Engineer: The target is a DUF4783 domain-containing protein from a Saprospiraceae bacterium: MMRILRICVFLFLSQLASGQNINGVFEAIRKVDLVALNVLFDNKMEYCYDNQIEFVDKTIALKALKAFLERNAPKSMTPMHKGNSKGDDSNFAIAIMESTNGKKFRFYIYAETIQGKTLVQELRIDKVN

The starting nanobody, numbered sequentially rather than by an antibody scheme, is: QVQLVESGGGLVQAGASLRLSCAASGSTFDRLVRYMGWYRQAPGKQRELVAAIFVPFGSANYADSVKGRFTISRDRAKNMVYLQMNSLKPEDTAVYYCNFYLRRRREVSESWGQGTQVTVSS

Modelled complex:
Amino acid sequence: MMRILRICVFLFLSQLASGQNINGVFEAIRKVDLVALNVLFDNKMEYCYDNQIEFVDKTIALKALKAFLERNAPKSMTPMHKGNSKGDDSNFAIAIMESTNGKKFRFYIYAETIQGKTLVQELRIDKVN
Amino acid sequence: QVQLVESGGGLVQAGASLRLSCAASGSTFDRLVRYMGWYRQAPGKQRELVAAIFVPFGSANYADSVKGRFTISRDRAKNMVYLQMNSLKPEDTAVYYCNFYLRRRREVSESWGQGTQVTVSS
Repeated sequence: MMRILRICVFLFLSQLASGQNINGVFEAIRKVDLVALNVLFDNKMEYCYDNQIEFVDKTIALKALKAFLERNAPKSMTPMHKGNSKGDDSNFAIAIMESTNGKKFRFYIYAETIQGKTLVQELRIDKVN
Repeated sequence: QVQLVESGGGLVQAGASLRLSCAASGSTFDRLVRYMGWYRQAPGKQRELVAAIFVPFGSANYADSVKGRFTISRDRAKNMVYLQMNSLKPEDTAVYYCNFYLRRRREVSESWGQGTQVTVSS
């Protein structure tokens, strides 16, 4: 009984670690899960909104994203495209966020898996329409 | 490394059109490139953005001074980036530079062409 529970716990934790991927970033954004996003963001990253590109600490990027999501509360987040799913270092994805305020935004994220963790290194948001 | 070569500049009269071309070489640059763009620098002025493509979206952005007159495009098969410049004005006179902005993991870098002169006479 106890040996089986230990094995299940380890397998479950391993599955959780291997389940972290670029789509998990979009789900965390949709939920406005800032705790999850703080783990998923690299310490230094590129943040771009309204064609203003900044290379910043993740605390600055998270603050900017939080303010954006407060003004544009997510209603839905629909994955549209993954770049290069052929197993090289292609780690970007595109999603469309519809806000409860009726506006739509195109999200681009670039992330790399480093030591089994997905780390977001780029976030870009463009207004659609 | 990506190498960029501009062409298509010249002397034209106001109201004319020109098309600038930027030839890019490099086997892996598409996967690393985030922006493909054109900048210009007039004598005594700072270099300014004219137009850029955000490669992952394929979307273009333009300086206000050129909106409606200039169009940026690319030919992925030929590794070319173009700037179609219509209704040229004397204030468009500048050296035009092709620029690629690349990201490799946590490193960012830029590649610049040598520039091509555009002169618009009244």

Analyst: However plausible, the structures and binding effects here are predictions, not measurements.

Engineer: The first round changes R to K at position 31, in the binder's CDR1. What happens?

Analyst: It ranks about the same, so the start remains the running best. Neither version has a reliable pose on the target, leaving no contacts to compare.

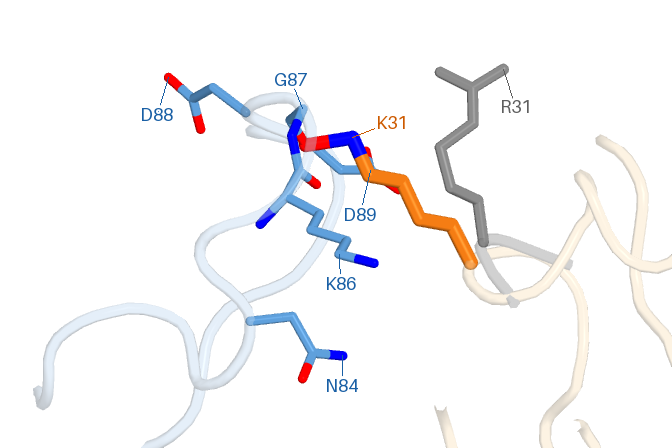
R to K at position 31 near target N84, K86 and D88, with the old side chain gray, the new one orange and target residues blue. Throughout, dashed lines are the polar contacts of just the one model drawn; the text goes by what most predictions agree on, which may be fewer bonds.

Engineer: What about R to F at position 31, with E to V at position 107 in CDR3?

Analyst: The pair is predicted to improve binding greatly and becomes the running best. A confident pose appears, with F31 against the target's N84, S85, S90, F92 and Y110, while V107 makes no lasting contact. An uncharged ring plausibly suits that partly aromatic patch, but the credit can't be divided between the mutations.

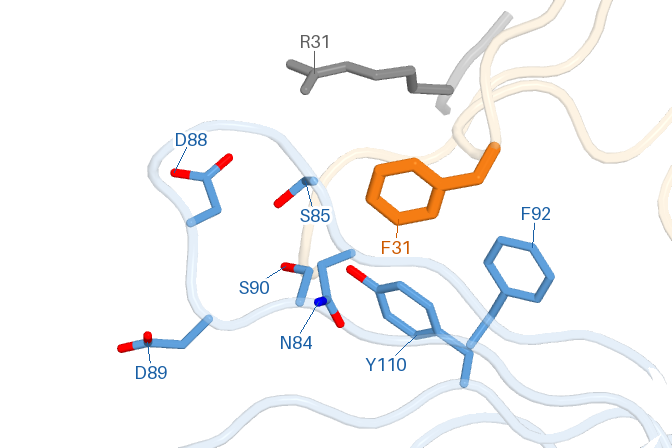
R to F at position 31, with target N84, S85, S90, F92 and Y110.

Engineer: With both carried forward, how does R to Y at position 34 in CDR1 fare?

Analyst: It ranks far worse. R34 hydrogen-bonds to the target's Y108, forms a salt bridge with its E122 and packs against both. With tyrosine the pose becomes uncertain, probably because a neutral ring can't replace that charge pairing.

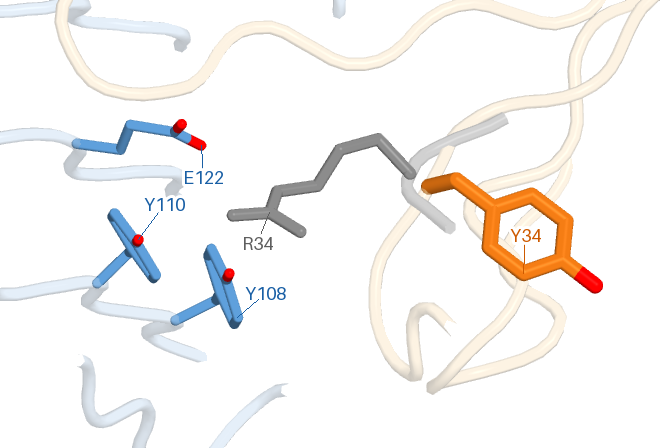
R to Y at position 34, with target Y108, Y110 and E122.

Engineer: And S to R at position 59, in CDR2?

Analyst: That is expected to hurt badly. S59 hydrogen-bonds to the target's D126, whereas the arginine version has no dependable pose. Arginine could pair with aspartate in principle, but it may be too long here, or be repelled by the target's nearby R106 and R124.

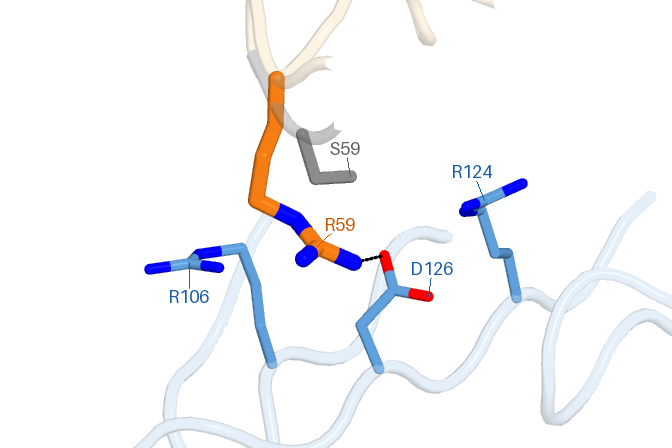
S to R at position 59, with target R106, R124 and D126.

Engineer: Staying in CDR2, what does N to Q at position 61 do?

Analyst: Predicted binding is essentially unchanged, and N61 stays. Both amides rest against the target's N51, so this loop contact seems to tolerate the extra length.

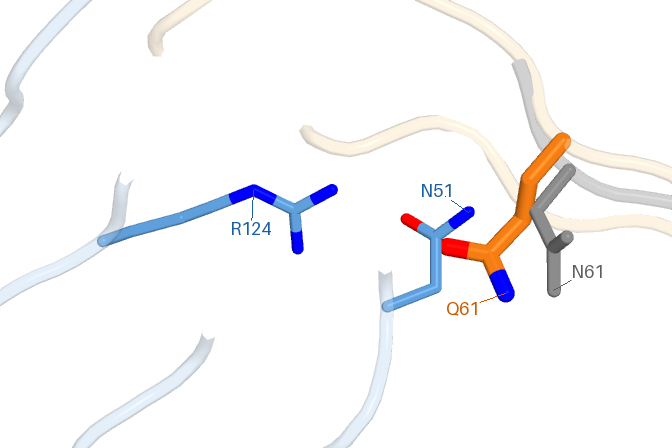
N to Q at position 61, with target N51 and R124.

Engineer: How about R to S at position 103, in CDR3?

Analyst: It underperforms heavily in silico. R103 forms salt bridges with the target's E46 and E122, and packs against the latter. Serine has neither the charge nor the reach, which may be why no convincing pose remains.

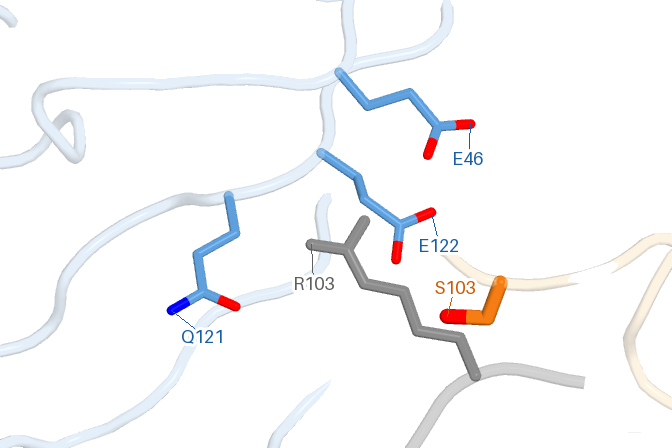
R to S at position 103, overlaid on the earlier pose, with target E46, Q121 and E122.

Engineer: The next round combines F to N at position 31 with R to K at position 34.

Analyst: That design is much less likely to bind, by the model, and can't be placed reliably. Asparagine gives up the ring lying against the target's F92 and Y110. Lysine stays positive but lacks arginine's flat, hydrogen-bonding tip for the target's Y108 and E122. Either change, or both, could be responsible.

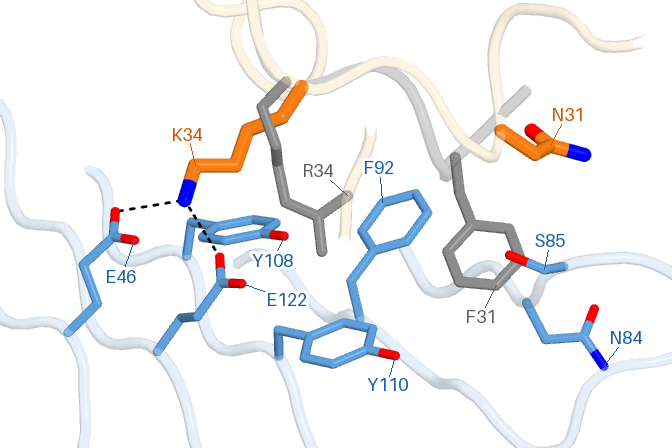
F to N at position 31 and R to K at position 34, with target F92, Y108, Y110 and E122.

Engineer: What if R goes to Y at position 103?

Analyst: It ranks far worse, again without a trustworthy pose. Since bulky tyrosine and small serine fare alike, the likely need is a positive charge for the target's E46 and E122.

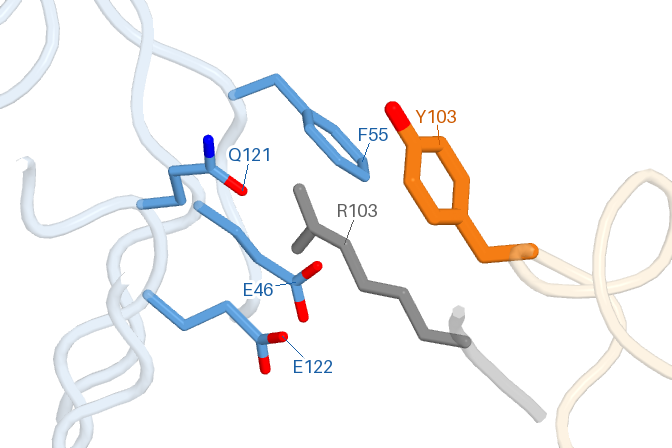
R to Y at position 103, overlaid on the earlier pose, with target E46, F55 and E122.

Engineer: Back in CDR2, what comes of P to S at position 56?

Analyst: It is predicted to impair binding severely. P56 sits against the target's Y108, and with serine the model no longer settles on a pose. A small polar group may cover that ring poorly.

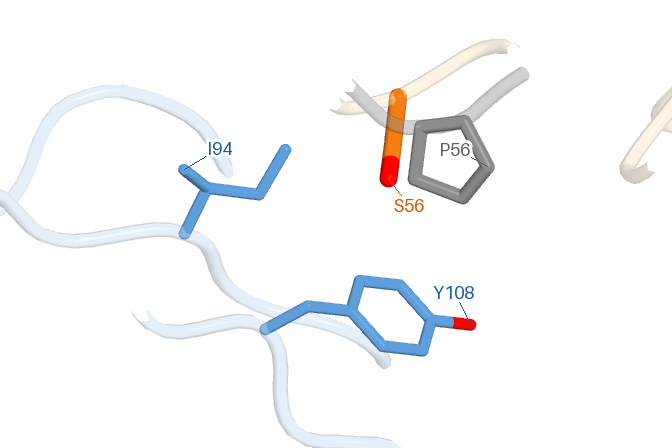
P to S at position 56, overlaid on the earlier pose, with target I94 and Y108.

Engineer: And two CDR3 mutations together, R to I at position 105 and R to F at position 106?

Analyst: They are expected to hurt a great deal, leaving the pose unresolved. The binder's R105 makes a salt bridge to the target's E112 and a backbone hydrogen bond to its Y110, while the binder's R106 pairs with the target's D42. Hydrophobic side chains can't form those bridges, though this round doesn't show which loss matters more.

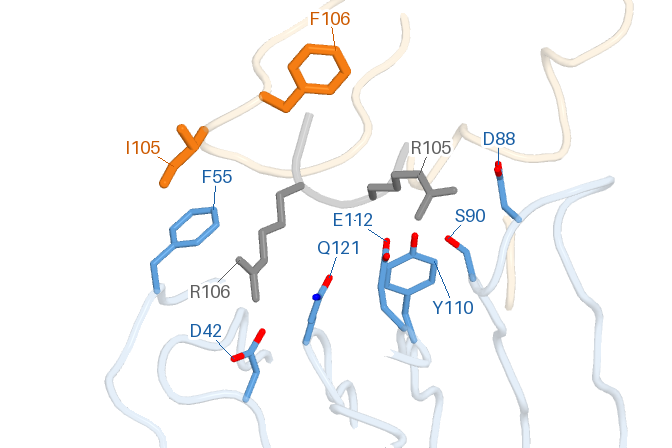
R to I at position 105 and R to F at position 106, overlaid on the earlier pose, with target D42, Y110 and E112.

Engineer: How does P to L at position 56 compare?

Analyst: It ranks about level, so proline stays. Leucine touches the target's F92 as well as Y108, and the pose shifts. The binder's F29 gains contact with target G83, N84 and S85, but its F31 leaves F92 and its R34 leaves Y108. Taken with serine, this suggests nonpolar packing matters more here than proline's rigidity.

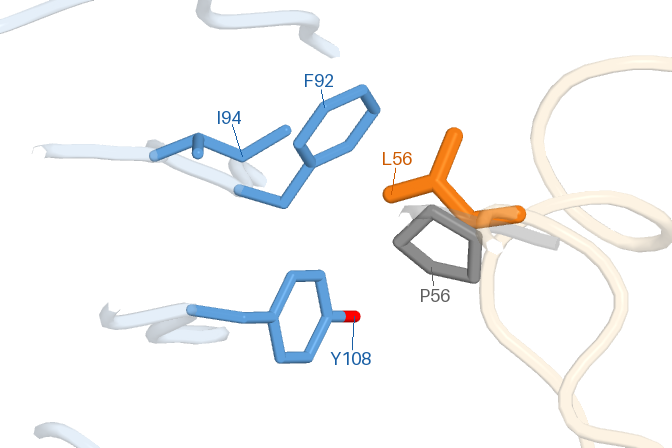
P to L at position 56, with target F92, I94 and Y108.

Engineer: What about F to E at position 54, also in CDR2?

Analyst: It underperforms by a wide margin in silico, with no assured pose. F54 lies against the target's Y108 and R124. Glutamate might attract that arginine, but apparently can't make up for the ring's packing.

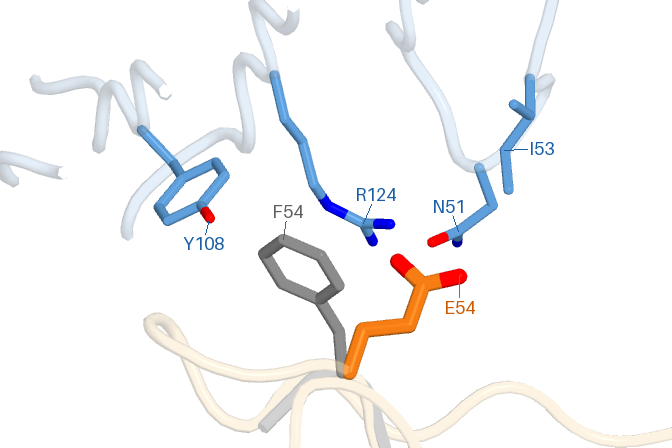
F to E at position 54, overlaid on the earlier pose, with target Y108 and R124.

Engineer: And F to I at position 57, in the same loop?

Analyst: The model makes binding much less likely and finds no firm placement. F57 covers the target's I94, R106, F107, Y108, R124 and D126. Isoleucine is hydrophobic too, so the missing ingredient is probably the broad, flat ring.

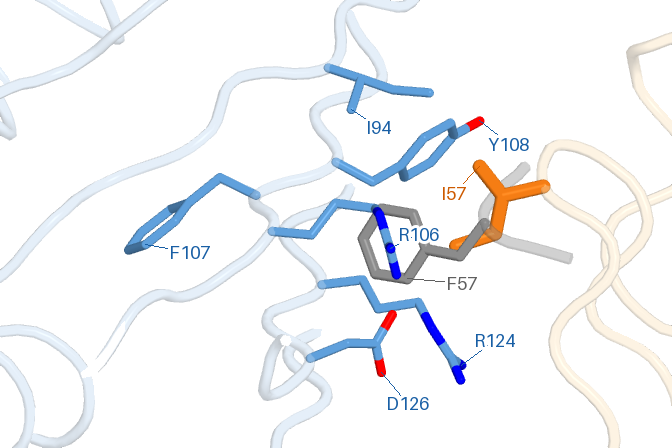
F to I at position 57, with target I94, R106, F107, Y108, R124 and D126.

Engineer: Suppose F to E at position 54 comes with R to N at position 104, in CDR3?

Analyst: The combination ranks far worse and lacks a credible pose. R104 only grazes the target's D88 and Y110. Glutamate at 54 is already enough for such a drop, so this says little about asparagine.

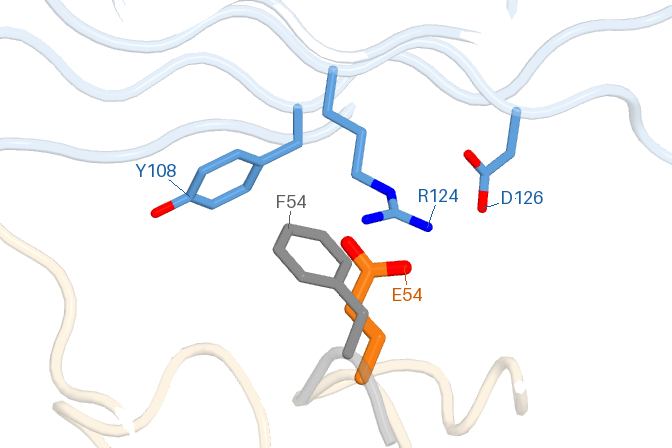
F to E at position 54, overlaid on the earlier pose, with target Y108, R124 and D126.

Engineer: What does M to I at position 36, in CDR1, do?

Analyst: It is predicted to improve binding and becomes the running best. Neither residue touches the target consistently, so contacts don't explain the gain. Isoleucine might support the loop from within, but that is conjecture.

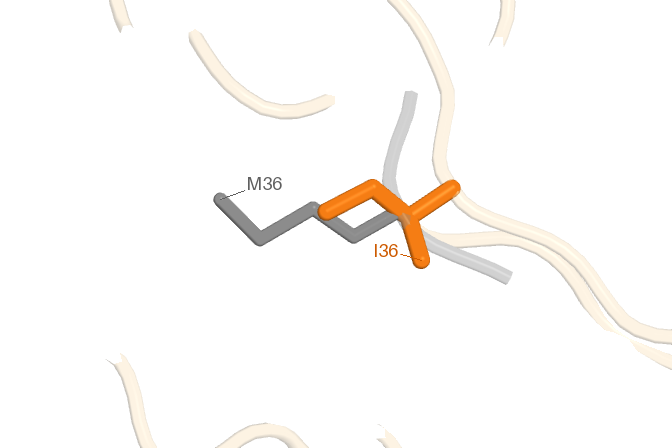
M to I at position 36, with no target residue close enough to draw.

Engineer: Keeping I36, how do R to F at position 34 and R to V at position 105 fare?

Analyst: Together they are expected to hurt sharply, and confidence in the pose is lost. In the running best, R34 engages the target's Y108, Y110 and E122, and R105 bridges to its D88 and E112. Removing positive charge from these acids is a likely cause, though the two effects can't be separated.

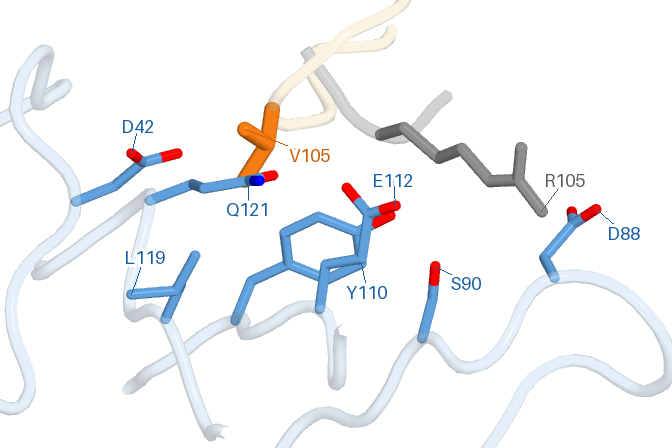
R to V at position 105, overlaid on the earlier pose, with target D88, Y110 and E112.

Engineer: And F to W at position 54?

Analyst: It ranks far worse, with no well-defined pose. Tryptophan is aromatic but may be too large beside the target's Y108 and R124. Alongside glutamate, that suggests this site needs both phenylalanine's nonpolar character and its size.

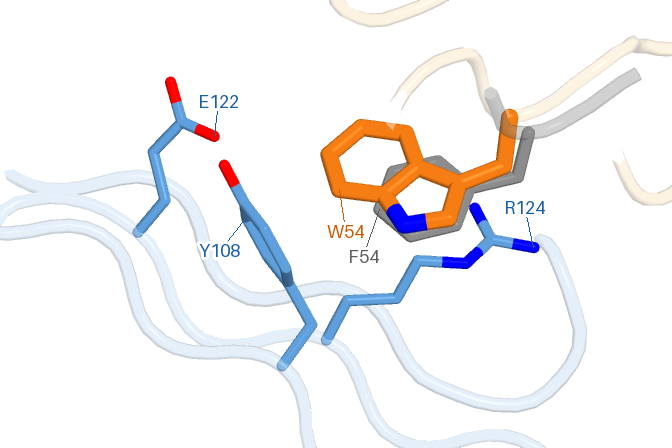
F to W at position 54, with target Y108, E122 and R124.

Engineer: What about L to F at position 32, in CDR1?

Analyst: It strongly outperforms the running best in silico and replaces it. L32 has no persistent contact, whereas F32 packs against the target's D88. The binder's R104 now packs there too, and its Y101 against target E46. A ring isn't an obvious partner for aspartate, so it may work partly by settling neighboring side chains.

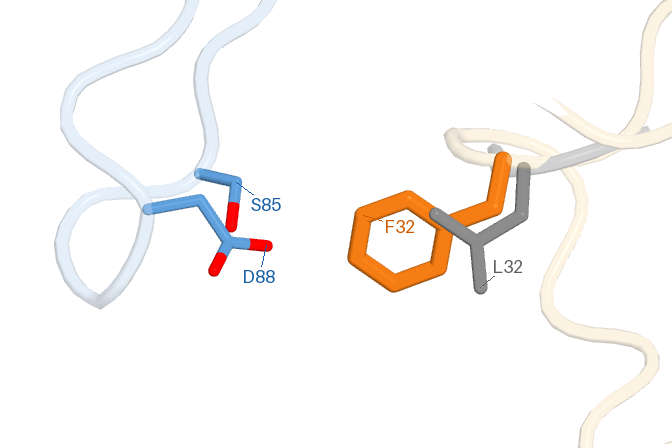
L to F at position 32, with target S85 and D88.

Engineer: Which design is best overall?

Analyst: That one, which ranks far better than the start and has a confidently predicted interface. It carries F31, F32, I36 and V107: QVQLVESGGGLVQAGASLRLSCAASGSTFDFFVRYIGWYRQAPGKQRELVAAIFVPFGSANYADSVKGRFTISRDRAKNMVYLQMNSLKPEDTAVYYCNFYLRRRRVVSESWGQGTQVTVSS

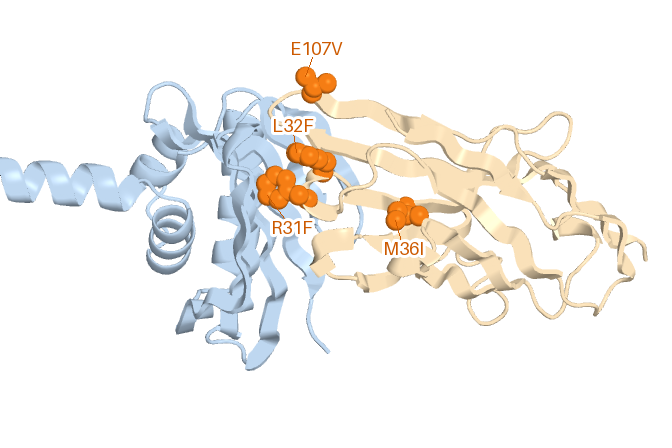
The final complex, with the target pale blue, the binder pale orange and side chains that differ from the start as orange spheres.

Engineer: So what does this target want from a binder?

Analyst: The predictions favor well-fitted rings on its strands and arginines facing its acids. The binder's F31 lies on target F92 and Y110, F32 on D88, and F54 and F57 on Y108 and R124, with nonpolar P56 also against Y108. Among the binder's arginines, R34 pairs with target E122, R103 with E46 and E122, R104 and R105 with D88, and R106 with D42, though only 34 and 103 are changed alone. The binder's Y35, N61 and Y101 add hydrogen bonds to target R124, N51 and E46, respectively, and isoleucine is preferred at 36 without direct contact.

The model argues against neutralizing the arginines at 34, 103 or the 105–106 pair, and against glutamate or tryptophan at 54, serine at 56, isoleucine at 57 and arginine at 59.